Side-chain swaps in a nanobody designed against a DUF1987 protein

The target is a DUF1987 domain-containing protein from a Bacteroidales bacterium.

Target sequence: MEHIVSAGNMKTPWVNLDPEKGLIELGGRSIPENTESVYRPLIEWLEEYIAAPKDTTTVRVDFEYFNSSSAKYLIRFLEYFTNIRDNGKEVIINWYYDDDELLEYGEDFQDVLEMKFNFFPAKEFKKF

Starting nanobody, numbered sequentially along the chain: QVQLVETGGGLVQAGGSLRLSCVASGGIDDIDKMGWFRQAPGKERDFVAGIRIIFGRIYYQDSVKGRFTISRDNAKNTVYLQMNSLKPEDTAVYYCKAQVDSPEEYDKYYEVWGRGTLVTVSS

Folding the sequences together gives this model.
Amino acid sequence: MEHIVSAGNMKTPWVNLDPEKGLIELGGRSIPENTESVYRPLIEWLEEYIAAPKDTTTVRVDFEYFNSSSAKYLIRFLEYFTNIRDNGKEVIINWYYDDDELLEYGEDFQDVLEMKFNFFPAKEFKKF
Amino acid sequence: QVQLVETGGGLVQAGGSLRLSCVASGGIDDIDKMGWFRQAPGKERDFVAGIRIIFGRIYYQDSVKGRFTISRDNAKNTVYLQMNSLKPEDTAVYYCKAQVDSPEEYDKYYEVWGRGTLVTVSS
């Protein structure tokens, strides 16, 4: 499988999809004009990964901001990890937040997916 | 562009009930949040209740918890405010608000307001 790395920009997330480490990271800003074009390749990559996942898959979700259309795709992306868990492999989901809205999204995703997330606040000086 | 129309206001005696409706039209798929605010005569517009569309997280001002219920009908693109056990201090113009994803590159969202609907609670 291909290791996917993208730096992202002001409108699209950065990503790091490392199949050998079972490491799946995305974050930054997600306000794309065409949300499908951003997330479809990531979902297709993940569909291939879950066919033969590592014993432990570690997910980092580390957004500064995402819009509602991105949230719809993000839930679809995250839902694939329930398949890994349901087939007896470990999934660790680490959700980073720097405001209440991002924390609330993480809590809602956790509840909808019925998965445990670990929550990590941003460094305090950035809150000011 | 998103447009909001409120209905359901009127005159009711204390202890009574009213149901407000807010119908959204236009770019409704871009709506992130909808909610209700109210403005009593001589006062500022205050938050009452809100709902995030994606997962349905609900927010209430403390003074209305247990008396007011916000809900949504996805098929009708409508948000409701069921107001029970109404008090004279609930008298206000009630406004629907939507927070909408912005199409502009550097803006996150914009806000849309309805025209408001008057609720009068008599003693």

Every structure and verdict here comes from computed predictions of the interface, and none from measurement.

1. Would F55M with D101F be a gain or a loss for the binder? A large predicted loss. In the starting design, binder F55 in CDR2 rests against target I75, D108, F109 and V112, while binder D101 in CDR3 hydrogen-bonds to target S68. Phenylalanine cannot make aspartate's side-chain hydrogen bonds, and methionine replaces a rigid ring with a flexible chain. The variant has no reliable modelled placement, and either swap could be responsible.

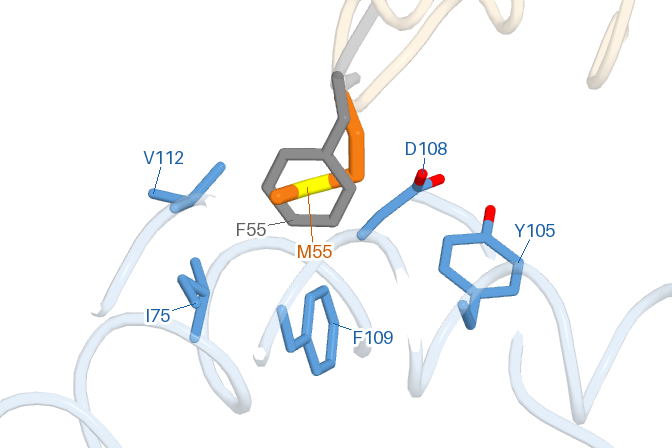
F55M is shown with the old side chain in gray, the new one in orange, and target I75, Y105, D108, F109 and V112 in blue. Only one of the repeated predictions is pictured each time, with dashes for its possible hydrogen bonds; the text counts only contacts that most of the models share.

2. Is my colleague right that the E105Q variant binds more poorly than the starting design? No, predicted binding is comparable. Binder Q105 keeps the glutamate's contact with target K11, reaches target M10 and forms a backbone hydrogen bond to target R29. Elsewhere, binder R57 trades a salt bridge with target E107 for one with D111, and binder Y59 loses its hydrogen bond to target E104. The changes may cancel, and the swap is not kept.

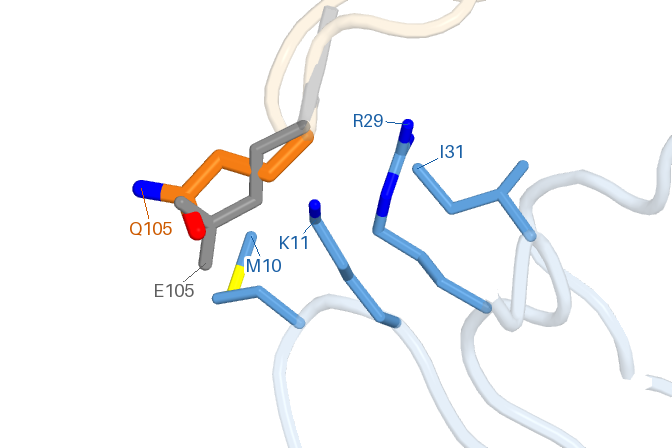
E105Q is shown near target M10, K11, R29 and I31, with the old binder laid onto the new pose.

3. How would you rate I54V as a change to the binder? Most likely neutral, by the prediction. Binder I54 lies against target S68 and K72. Valine keeps both contacts and also touches target A71 and Y105. It is a carbon smaller but likewise nonpolar and branched next to the backbone, which may be what this spot requires. The starting design stays.

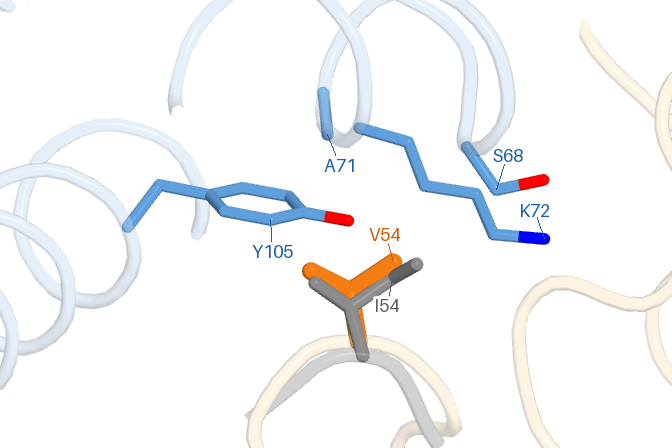
I54V is shown beside target S68, A71, K72 and Y105.

4. Would I54Y with R57N help or hurt binding? It is predicted to hurt greatly. Beforehand, binder I54 touches target S68 and K72, and binder R57 forms salt bridges with target E107 and D108. Tyrosine adds considerable bulk and asparagine removes a positive charge. The resulting complex is too uncertain to read contacts from, so this variant alone cannot show which matters.

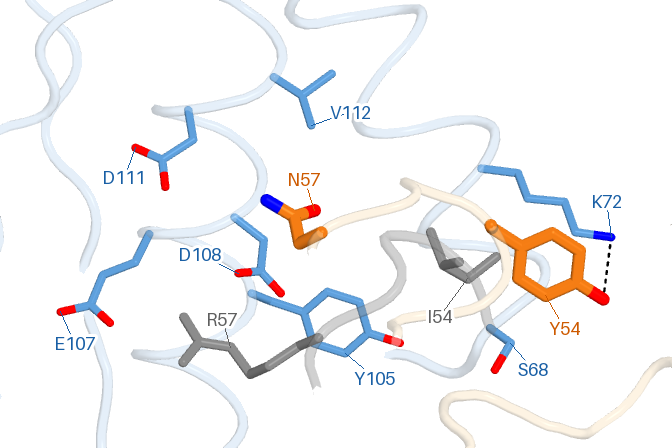
I54Y and R57N are shown with target residues including S68, K72, E107 and D108.

5. Is it true, as my colleague thinks, that R57I with Y59F weakens binding? Yes, predicted binding is far poorer. Isoleucine cannot form binder R57's salt bridges, and phenylalanine lacks the hydroxyl that lets binder Y59 hydrogen-bond to target E104. Two nonpolar groups may suit this acidic helix badly, but the variant has no dependable pose in which to check that. The starting design remains the best so far.

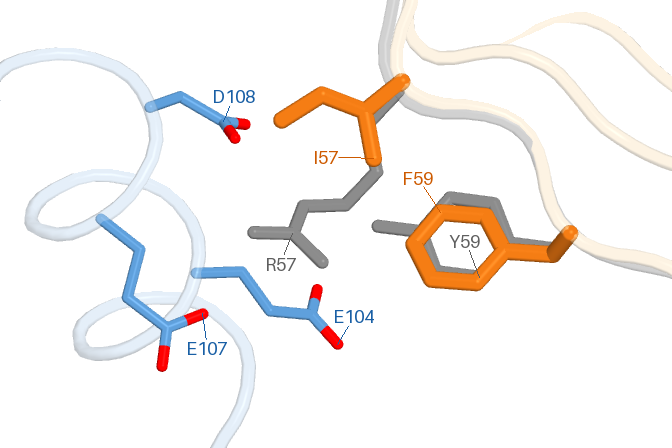
R57I and Y59F are shown near target E104, E107 and D108, with the variant laid onto the earlier design's pose.

6. How does F55L with E105P rate? Beneficial, according to the prediction. Binder L55 keeps the ring's contacts with target I75, D108 and F109, and touches target Y105 in place of V112. Binder P105 moves from target K11 to M10 and makes a backbone hydrogen bond to target R29. Leucine may fit the largely hydrophobic patch well, and proline may stiffen CDR3, but their contributions cannot be separated. Both swaps are carried forward.

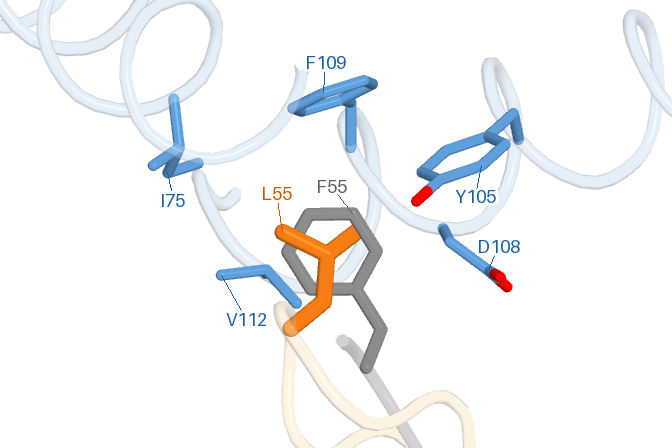
F55L is shown against target I75, Y105, D108, F109 and V112.

7. Would D29S with L55I be a gain or a loss? A large predicted loss against the new best design so far. Binder D29 only grazes target S68, and serine makes no lasting contact. Binder I55 gives up target Y105 for V112, while binder I54 loses target A71. Branching nearer the backbone may disturb how CDR2 sits, though an indirect effect of D29S is also possible.

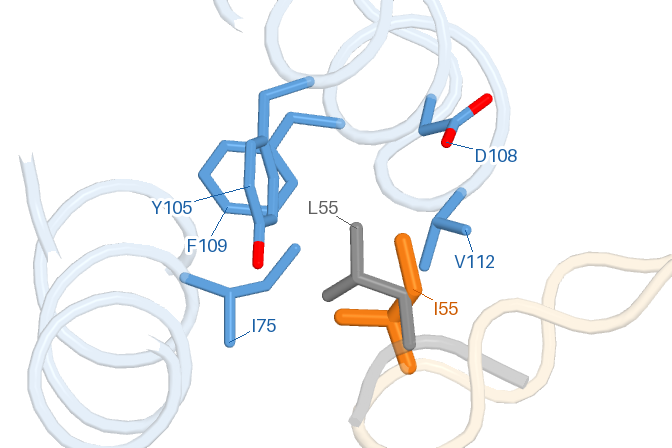
L55I is shown against target I75, Y105, D108, F109 and V112.

8. My colleague expects I31R with I54L to bind more poorly than the best design so far; do you agree? Yes, the computed result is much worse. Binder I31 brushes target S68, whereas arginine finds no steady partner. Binder L54 retains target A71 and K72 but loses S68, and binder L55 slips from target Y105 to V112. Leucine's shape may unsettle the loop, although the new charge in CDR1 could also contribute.

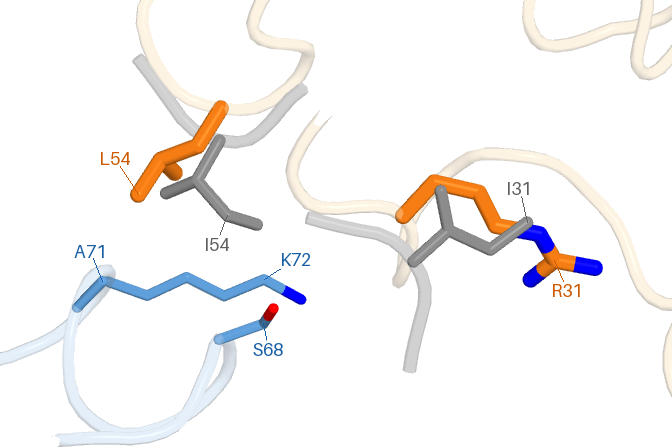
I54L and I31R are shown with target S68, A71 and K72.

9. What rating would you give D107L with K108W? Harmful, as modelled. In the best design so far, binder K108 forms salt bridges with target D98 and D99 and hydrogen bonds with target E64 and Y65. Tryptophan keeps only the packing against Y65. Binder L107 loses the aspartate's faint contacts with target R29 and Y65, and binder Y106 leaves target M10. The lost polar contacts are a plausible cause, and neither swap is kept.

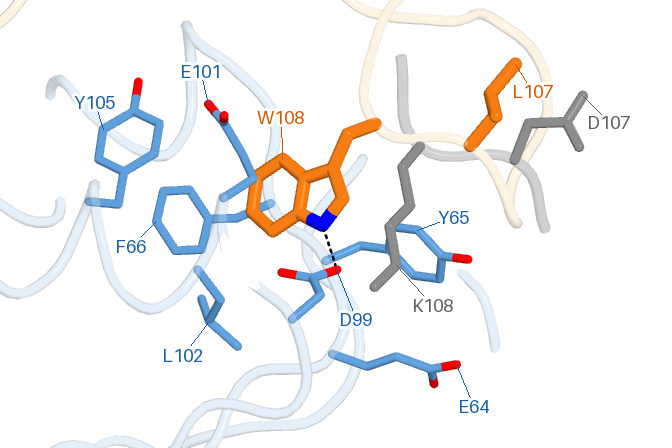
K108W and D107L are shown with target residues including E64, Y65, D99 and E101.

10. Would binding gain or lose from D32L with P105V? It is predicted to lose heavily. Binder D32 sits near the like charge of target E101, but it also hydrogen-bonds to target Y105, which a leucine side chain cannot do. Binder P105 touches target M10, and valine would relax its hold on the backbone's shape. Either change might matter, as the variant yields no trustworthy arrangement to inspect.

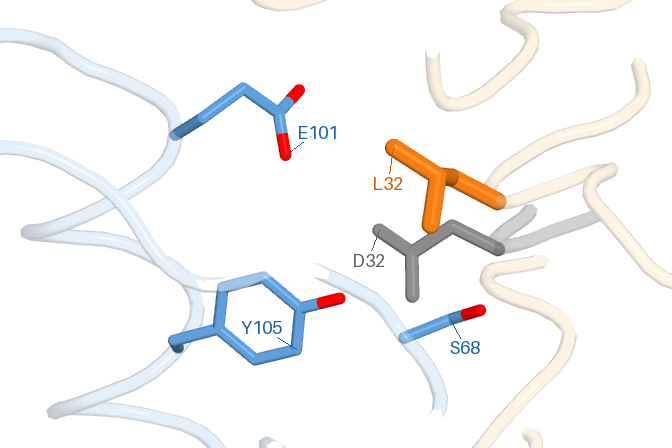
D32L is shown near target S68, E101 and Y105.

11. Does I54V with D107R weaken binding, as my colleague suspects? No, predicted binding is about the same. Binder V54 preserves isoleucine's contacts with target S68, A71 and K72, in keeping with the earlier tolerance of valine. Binder D107 only skims target R29 and Y65, and arginine makes no stable contact, so the charge reversal seems to matter little. Neither swap is adopted.

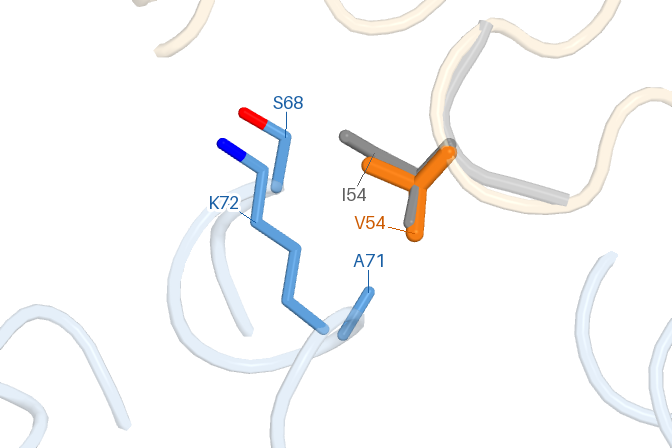
I54V is shown beside target S68, A71 and K72.

12. How would you rate R57N on its own? Beneficial, by the prediction. Binder R57 forms salt bridges with target D108 and D111. Asparagine gives these up, stays against D108 and hydrogen-bonds to its backbone. A short polar side chain may be easier to hold in place than a long, flexible one. This also casts suspicion on I54Y in variant 4, although the surrounding design differs. R57N joins F55L and E105P.

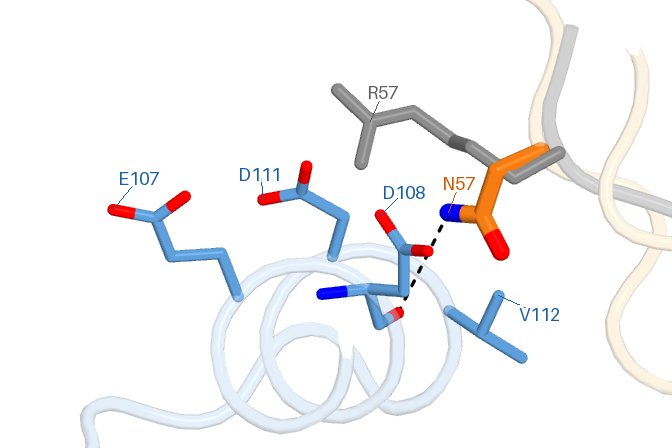
R57N is shown near target E107, D108, D111 and V112.

13. Would K108I with Y109T be a gain or a loss? A large computed loss. Binder I108 keeps the packing and backbone hydrogen bond with target Y65, but lysine's salt bridges to target D98 and D99 disappear. Binder Y109 lies against target E101, whereas threonine merely grazes target Y65. Losing both charge and reach may loosen CDR3 from this acidic region, and the pair is dropped.

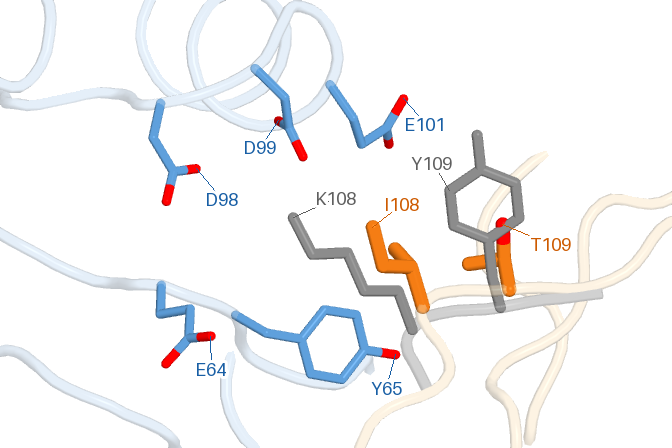
K108I and Y109T are shown with target E64, Y65, D98, D99 and E101.

14. Is my colleague correct that I31L with I54T binds less well than the best design so far? Yes, far less well in the prediction. Binder position 31 hardly touches target S68 either way. Binder T54 keeps target K72 but loses S68 and A71. The binder also shifts, and its N57 loses the hydrogen bond to target D108. Threonine is shaped like the tolerated valine, so its polarity is a reasonable suspect, though I31L cannot be cleared.

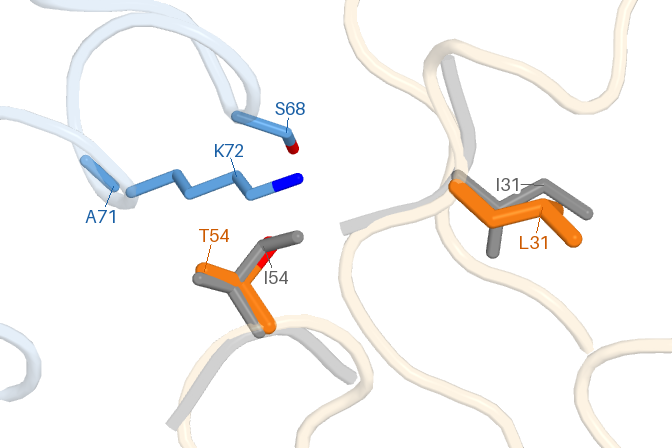
I54T and I31L are shown with target S68, A71 and K72.

15. How does P103E with Y109R rate as a modification? It is predicted to be beneficial. Binder P103 has no steady partner, whereas glutamate hydrogen-bonds to target N67. Binder R109 replaces tyrosine's packing against target E101 with a salt bridge, lies against target Y65 and hydrogen-bonds to the backbone of target F66. Binder S102 also gains a backbone hydrogen bond to target Y65. These additions appear to outweigh losses such as binder P105's bond to target R29, and both swaps are carried forward with shared credit.

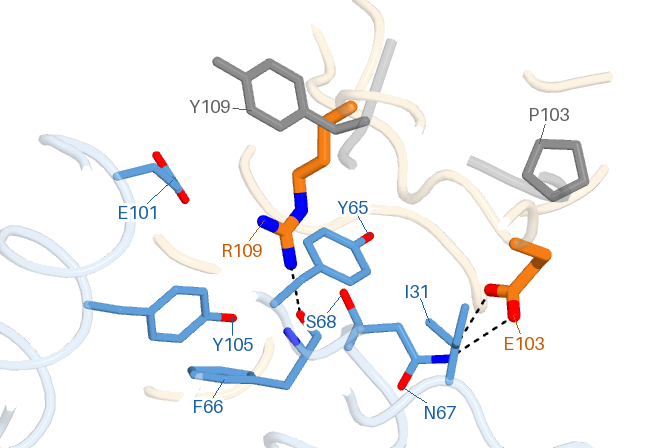
Y109R and P103E are shown with target residues including Y65, F66, N67 and E101.

16. Would I31V with R52I bring a gain or a loss? A large predicted loss. Binder R52 forms salt bridges with target E101, E104 and D108 and leans on target Y105, while isoleucine only touches target D108. Binder position 31 remains in marginal contact with target S68. Removing a positive charge from this acidic cluster is the likelier cause, although R52I is not tested alone. Neither swap is kept.

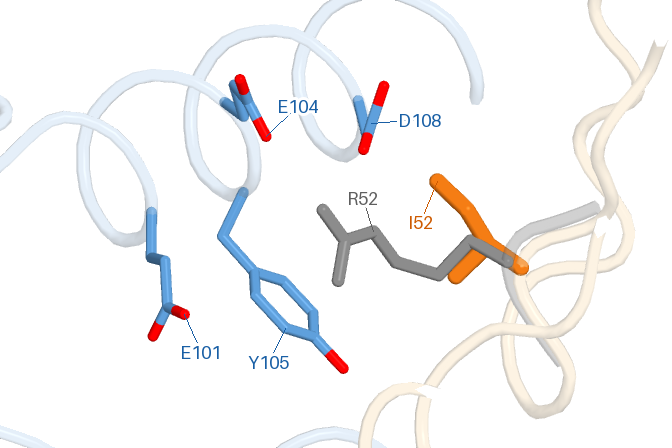
R52I is shown near target E101, E104, Y105 and D108.

The best design overall carries F55L, R57N, P103E, E105P and Y109R. Its interface is modelled with confidence, and its predicted binding is far better than that of the starting design.

Final sequence: QVQLVETGGGLVQAGGSLRLSCVASGGIDDIDKMGWFRQAPGKERDFVAGIRIILGNIYYQDSVKGRFTISRDNAKNTVYLQMNSLKPEDTAVYYCKAQVDSEEPYDKRYEVWGRGTLVTVSS

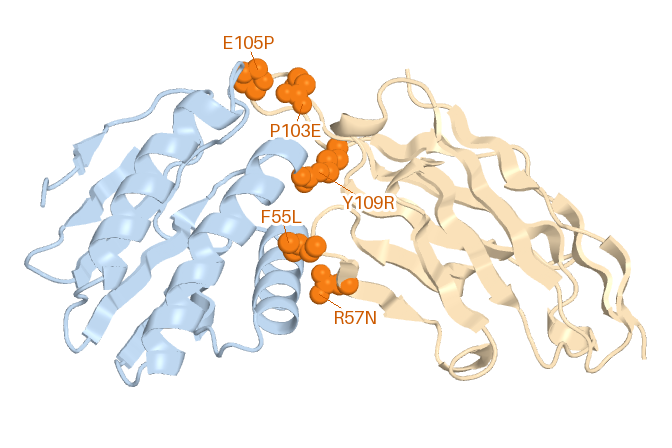
The whole final complex is shown with the target in pale blue, the binder in pale orange and the side chains that differ from the start as orange spheres.

The predictions favor a binder that meets the target's acidic helix, at E101, E104 and D108, with well-placed positive charges and hydrogen bonds. Binder K33, R52 and R109 supply the salt bridges, while binder N57 and Y59 hydrogen-bond to target D108. More charge is not always better, since neutral asparagine outperforms arginine at binder position 57.

Beside these, the predictions favor closely fitting nonpolar side chains: isoleucine or valine at binder position 54, against target S68, A71 and K72, and leucine at binder position 55, against target I75, Y105 and F109. Binder D32, D101 and E103 add hydrogen bonds to target Y105, S68 and N67 respectively, and binder P105 rests on target M10, K11 and I31.

The warnings are less certain, because each comes from paired swaps. On the binder, the predictions argue against tyrosine, leucine or threonine at position 54, isoleucine or methionine at 55, and nonpolar replacements at 32, 52, 57, 59 or 101. They also favor keeping binder K108, although it is not among the main contacts of the final interface.